Side-chain swaps in a minibinder against a TetR/AcrR family repressor

Target, the alphaproteobacterial TetR/AcrR family transcriptional repressor of the lmrAB and yxaGH operons: MAAVEEAGRRVAATVARLAEECGSTADLLRAHARLLAGWMRGSGFRNGCPITTVLLELAPRERAVSDAGRKAYAARLSILRDKLVSDGFVRSRAETLAVLCTSALQGALIQARVERSGRPIEVTAAELARLIERAARN

Starting binder, 71 residues: SSADALRLLILLADFQGGTPKEQKEILKEFRKFRKDYIKRSSKDDSEEVKTLKRVMKNVQDQMENYIKFNQ

Structure prediction before any mutation:
Amino acid sequence: MAAVEEAGRRVAATVARLAEECGSTADLLRAHARLLAGWMRGSGFRNGCPITTVLLELAPRERAVSDAGRKAYAARLSILRDKLVSDGFVRSRAETLAVLCTSALQGALIQARVERSGRPIEVTAAELARLIERAARN
Amino acid sequence: SSADALRLLILLADFQGGTPKEQKEILKEFRKFRKDYIKRSSKDDSEEVKTLKRVMKNVQDQMENYIKFNQ
């Protein structure tokens, strides 16, 4: 149990660190996209997100890994939601936007692999950031 | 084992978030971890062990490629 929670925390640590370093969710998304695109370029776009790939490969036979992945996913969504609340969003809207951002970036990773380009990741993050910045002013 | 699978995940997560120096140190640690696991599991033909060995090799290759192209 302690090992599963530690693994979940470590998988979520990059997003947690970026949330602390960035003053807004829009900046967090831009920074996260740059890291993801850099990773994809370094692998020659042969692989998607390496952590997601490991989780998918191991989850069928490793319940501890599946549990760690679930905890990490929940933590990442909570970090994004809390960051959106600090931007000024009502909590229920922040929860919806956090799901949107996570889902859109996962889709962009698939597209980046297919196109062998970081552009889908960068474009998606830029559009999400603009959407959030505009919506926060209302 | 579950402990080995979780350690694989932690090392990968730490690599992804690490500085260039940390990434090189983590790769060294990962290589030792994988070598030790192969030795400890040499007589185990279960699907669980086969899967973990394959994933460890893929992760090591990705770490090595990442360093080669980004450092």

The target site combined a hydrophobic patch (V11, P50, I51, V54, L55, L58), charged residues (R10, E57, R61, E62) and a glycine-rich stretch running from W39 into a loop. The binder met it with helices 1 and 3. All structures and binding effects here were predicted, and no binder was made or assayed. Each candidate was built from, and compared with, the best design so far, called the parent. Swaps always refer to binder residues.

1. S2G+R54K changed two polar contacts: S2 hydrogen-bonded to target E62, and R54 formed a salt bridge with target E57. Computed binding hardly moved, and the parent stayed. G2 bonded to target E62 through its backbone, while K54 only grazed target E57, suggesting that neither original side chain was essential.

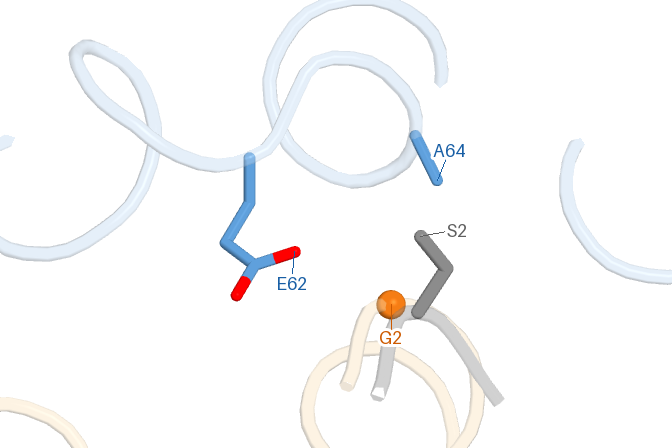
S2G beside target E62 and A64, with the old side chain gray, the new orange and target residues blue. Each close-up shows one of several predicted models, with close polar atoms joined by dashes; a bond that most other predictions lack is treated as absent in the text.

2. E48Q+T51K replaced E48, which rested against target R61, and T51, which brushed target E57, L58 and R61. The candidate ranked level with the parent and was set aside. K51 hydrogen-bonded to the target's E57 backbone and met its L58, but Q48 nearly lost target R61. Gain and loss may have canceled.

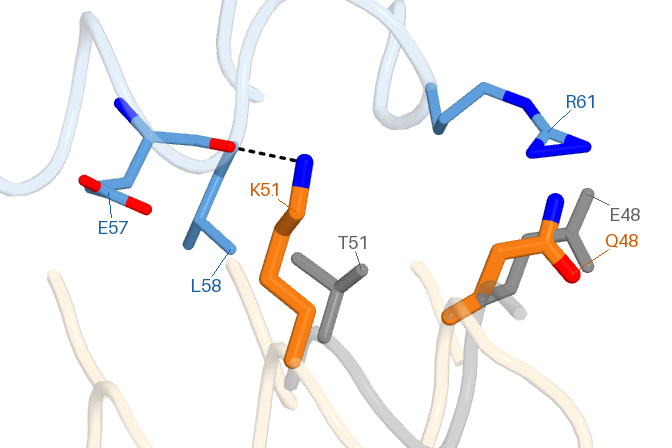
E48Q+T51K with target E57, L58 and R61.

3. S1T+F15V altered S1, in faint contact with target E62, and F15, which lay against target W39. It ranked worse and was dropped. No reliable bound structure emerged. Valine may have been too short to reach the tryptophan, though neither swap was tried alone.

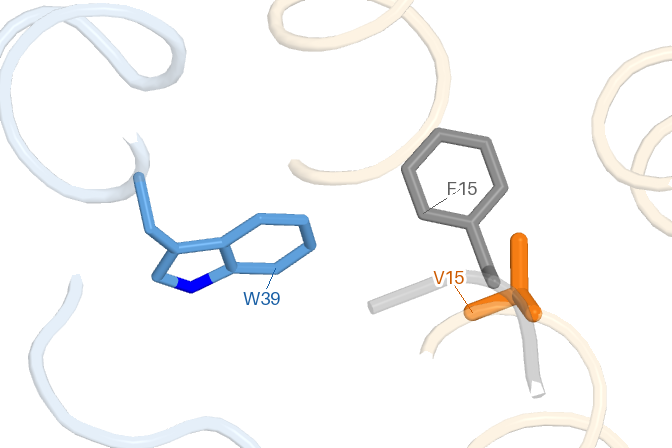
F15V beside target W39.

4. L8V+Q62W shortened L8, which covered target V54, and enlarged Q62, next to target N47. It scored about the same and was not kept. W62 contacted target W39, S43 and P50 and hydrogen-bonded to that tryptophan's backbone, perhaps offsetting V8's weak contact with target V54.

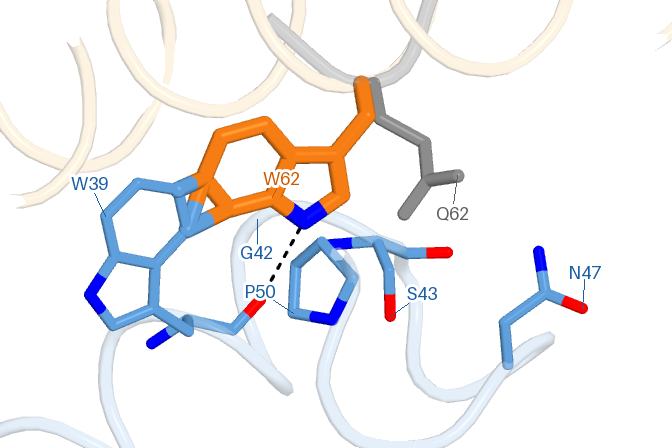
Q62W among target W39, G42, S43, N47 and P50.

5. L12Y+Q62I replaced L12, seated on target P50, I51 and V54, and Q62, beside target N47. Computed binding went down sharply, so the parent remained. The binder could not be placed with confidence. Tyrosine may have crowded the patch, or branched isoleucine may have suited the loop poorly.

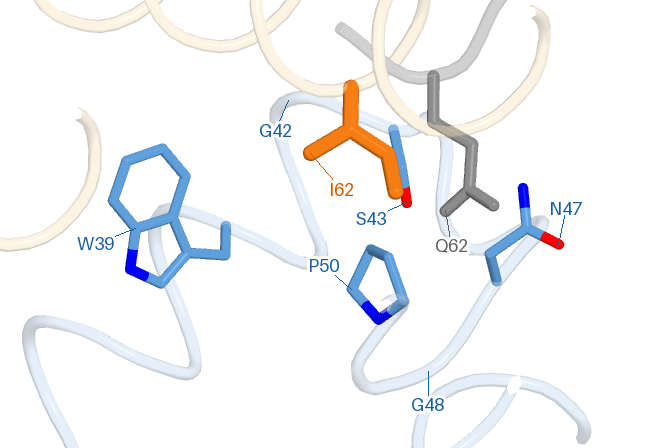
Q62I near target W39, N47, G48 and P50.

6. A13Q+Q62Y enlarged A13, tucked against target R10 and V11, and Q62, at target N47. This pair underperformed badly in silico and was discarded. Its binding geometry was uncertain. Glutamine plausibly lacked room where a methyl group had fitted, but the tyrosine could also have been responsible.

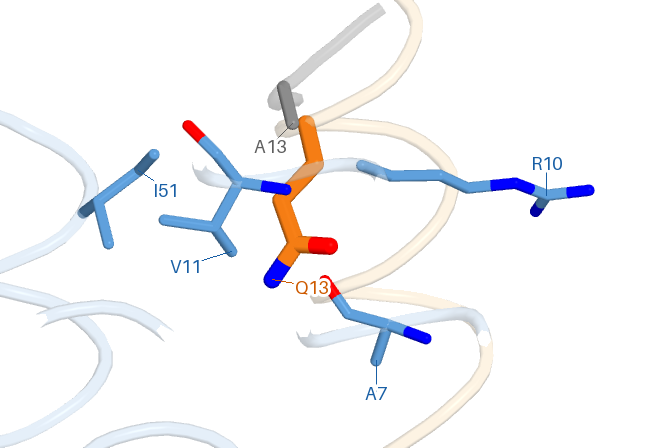
A13Q facing target A7, R10, V11 and I51.

7. L12W+N70Y put aromatics in place of L12, on target P50, I51 and V54, and N70, which had no lasting target contact. The candidate scored below the parent and was rejected. Without a dependable model of the complex, crowding at position 12 again remained only a possibility.

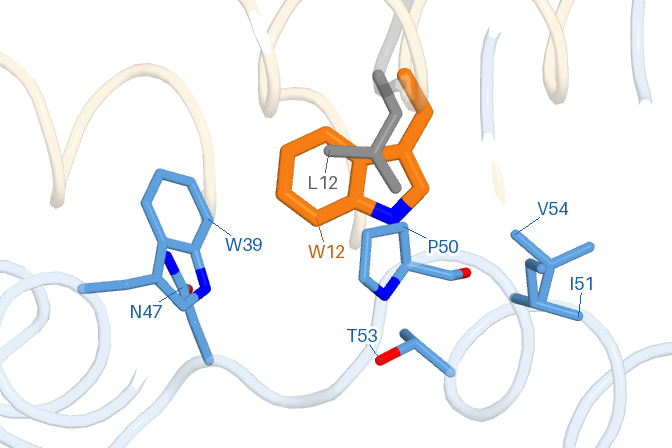
L12W with target W39, P50, I51 and V54.

8. I38V+Q62M changed I38, a helix 2 residue without steady target contact, and Q62, at target N47. Predicted binding was essentially unchanged, and the parent stood. V38 stayed off the interface, while flexible M62 kept target N47 and added target P50, apparently to little effect.

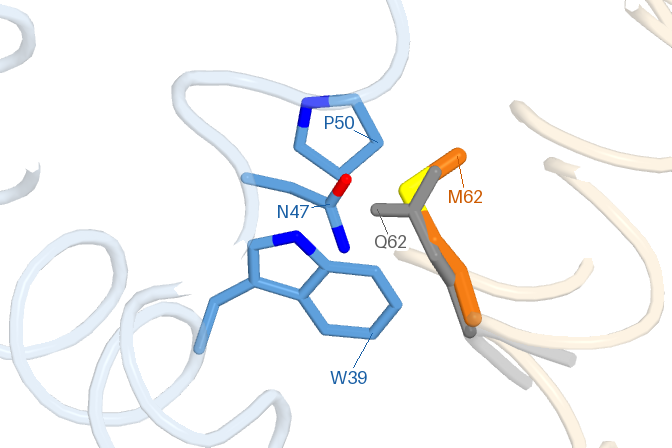
Q62M near target W39, N47 and P50.

9. L12A+N65Y trimmed L12, on target P50, I51 and V54, and enlarged N65, which skimmed target G42 and R46. It ranked better and became the parent. A12 retained only target P50, while Y65 spread over target S43, G44 and R46. Binder L9, A13 and Q16 gained target V54, I51 and C49, respectively, although L6 lost target V65. Alanine may have let helix 1 settle closer while the ring covered the loop, but their contributions could not be separated.

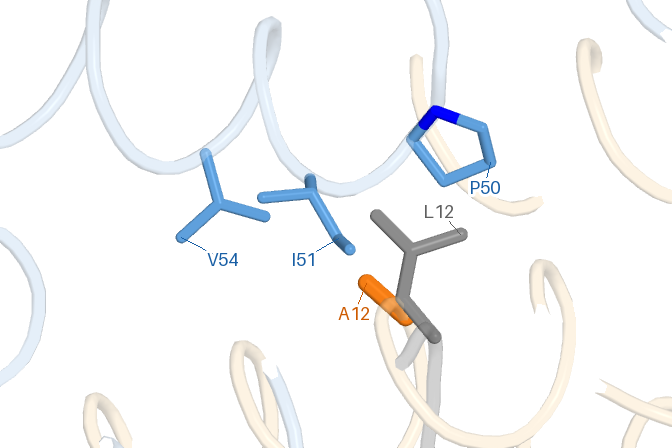
L12A over target P50, I51 and V54.

10. L8P+F69I exchanged L8, on target V54, and F69, now scarcely touching target G42. The result was a near tie, and neither swap was kept. I69 sat against target G42, P8 only brushed target V54, and binder Q16 lost its hold on target C49, P50 and I51. New contacts from binder A12, T51 and Q62 may have compensated, despite proline's tendency to disturb helices.

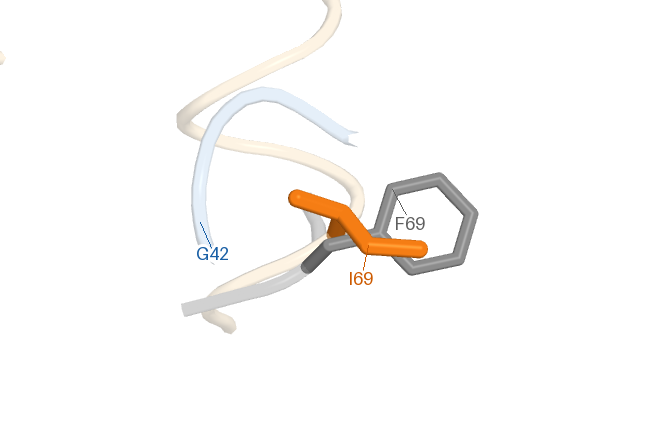
F69I beside target G42.

11. G17N+N70T replaced G17, just within reach of target T14, and N70, now hydrogen-bonded to the target's G42 backbone. The pair was predicted to boost binding and was carried forward. N17 hydrogen-bonded to target T14 and the target's R10 backbone, while T70 simply rested on target G42. The new amide probably helped anchor helix 1, though its effect was not isolated.

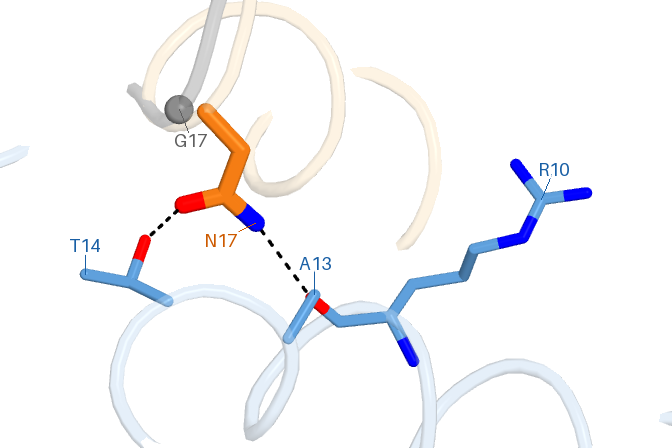
G17N with target R10, A13 and T14.

12. L6V+D14Q shortened L6, nestled among target A3, V4 and A64, and neutralized D14, salt-bridged to target R10. Computed binding fell steeply, leaving the parent in place. V6 kept only target A64, Q14 had no stable partner, and binder I10 lost target A7 and R10. Lost packing and lost charge pairing could both have mattered.

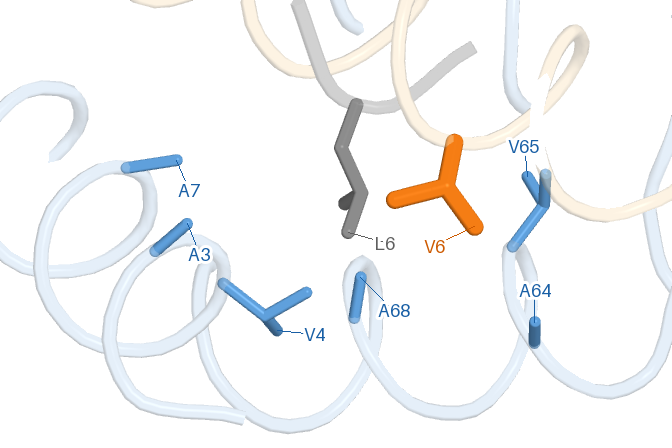
L6V among target A3, V4, A7 and A64.

13. Q62M+F69V replaced Q62, by now hydrogen-bonded to target T53 and the backbone of target N47 and G48, and F69, against target R41 and G42. It performed much like the parent in silico and was not adopted. M62 contacted target N47, C49, P50 and T53, and V69 kept target G42. Packing apparently could stand in for hydrogen bonds here.

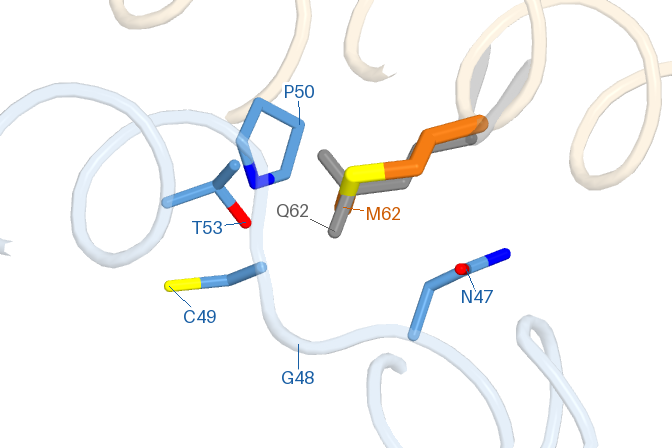
Q62M along target N47, G48, C49, P50 and T53.

14. L9F+A12Y enlarged L9, on target V11, V54 and L55, and A12, on target P50. It ranked far worse and was dropped. F9 newly reached target I51, V65 and A68, while Y12 added target W39 and V54 and a hydrogen bond to target N47. These gains did not explain the result. However, binder A13 and Q16 lost contacts, suggesting that the rings displaced helix 1.

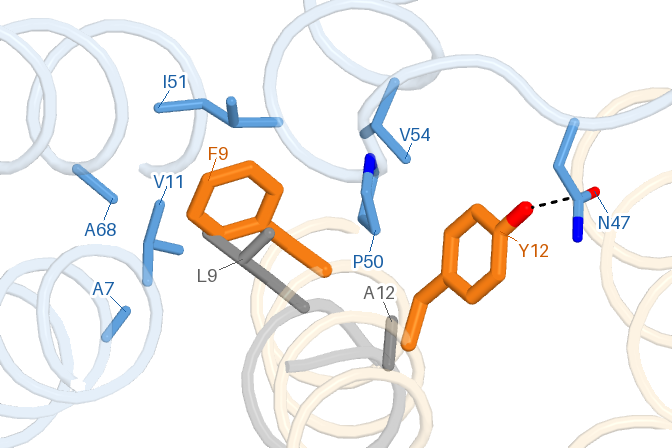
L9F+A12Y facing target V11, N47, P50, I51 and V54.

15. L6V+N17L altered L6, against target A3, V4 and A64, and N17, hydrogen-bonded to target R10 and T14. The swaps were predicted to diminish binding greatly and were rejected. V6 lost target V4, and L17 touched target A13 and T14 but formed neither hydrogen bond. Both candidates containing L6V fared badly, hinting that leucine's reach mattered, although each also removed a polar interaction.

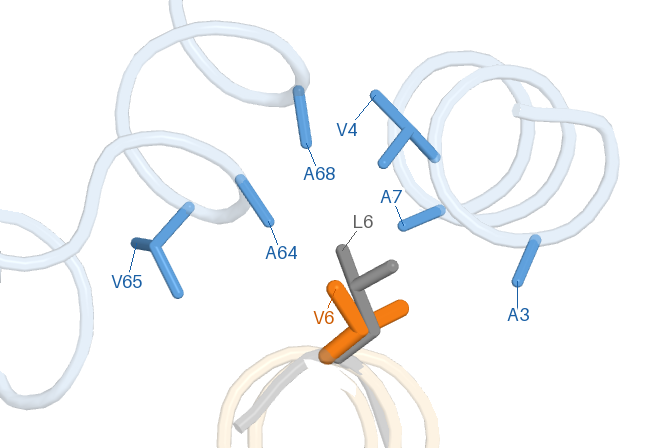
L6V with target A3, V4, A64 and V65.

16. L8I+L52G changed the leucines lying on target V54 and L58, respectively. The candidate scored far below the parent, which was retained. No trustworthy bound arrangement was found. Since other position 8 swaps had been tolerated, glycine was the likelier cause, removing a hydrophobic contact and perhaps loosening helix 3.

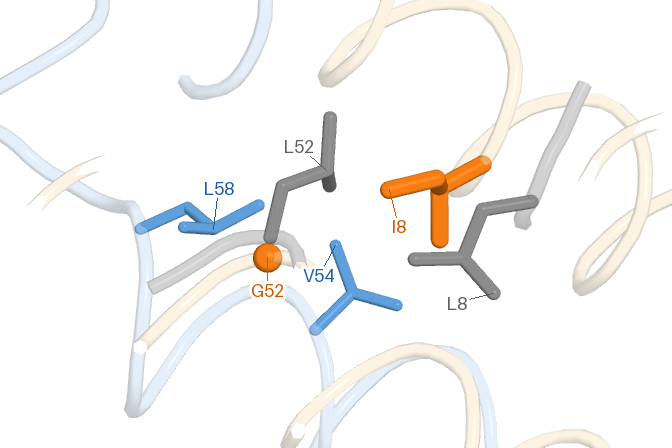
L8I+L52G beside target V54 and L58.

The best design was candidate 11, carrying L12A+G17N+N65Y+N70T. It ranked far better than the start, and its interface was predicted with moderate confidence.

Final sequence: SSADALRLLILAADFQNGTPKEQKEILKEFRKFRKDYIKRSSKDDSEEVKTLKRVMKNVQDQMEYYIKFTQ

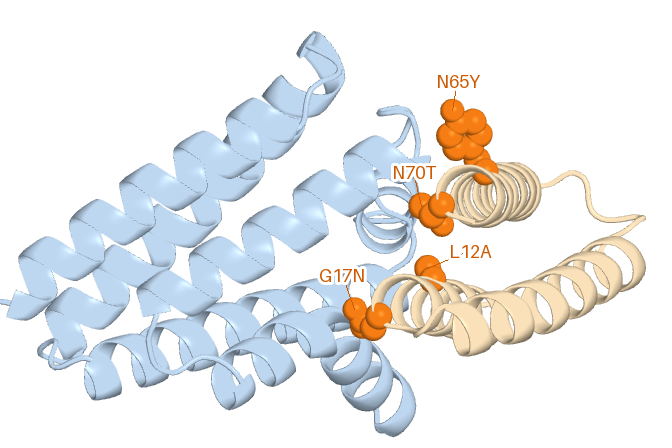
The final complex, with the target pale blue, the binder pale orange and side chains differing from the start as orange spheres.

Because swaps came in pairs, preferences at single positions remained inferences. On binder helix 1, the predictions favored leucines at 6 and 9 for hydrophobic packing, small alanines at 12 and 13, and aromatic F15 against target W39. They also favored acidic D14 opposite target R10, and hydrogen-bonding amides at 16 and 17 for the target's I51 backbone and T14. On helix 3, they favored L52 against target L58 and Y65 over target S43 and G44, with T70 beside target G42. Binder positions 8, 62 and 69 accepted some variety. The changes to avoid were bulk at 9, 12 or 13, shorter side chains at 6, 15 or 52, and loss of the polar interactions at 14 and 17.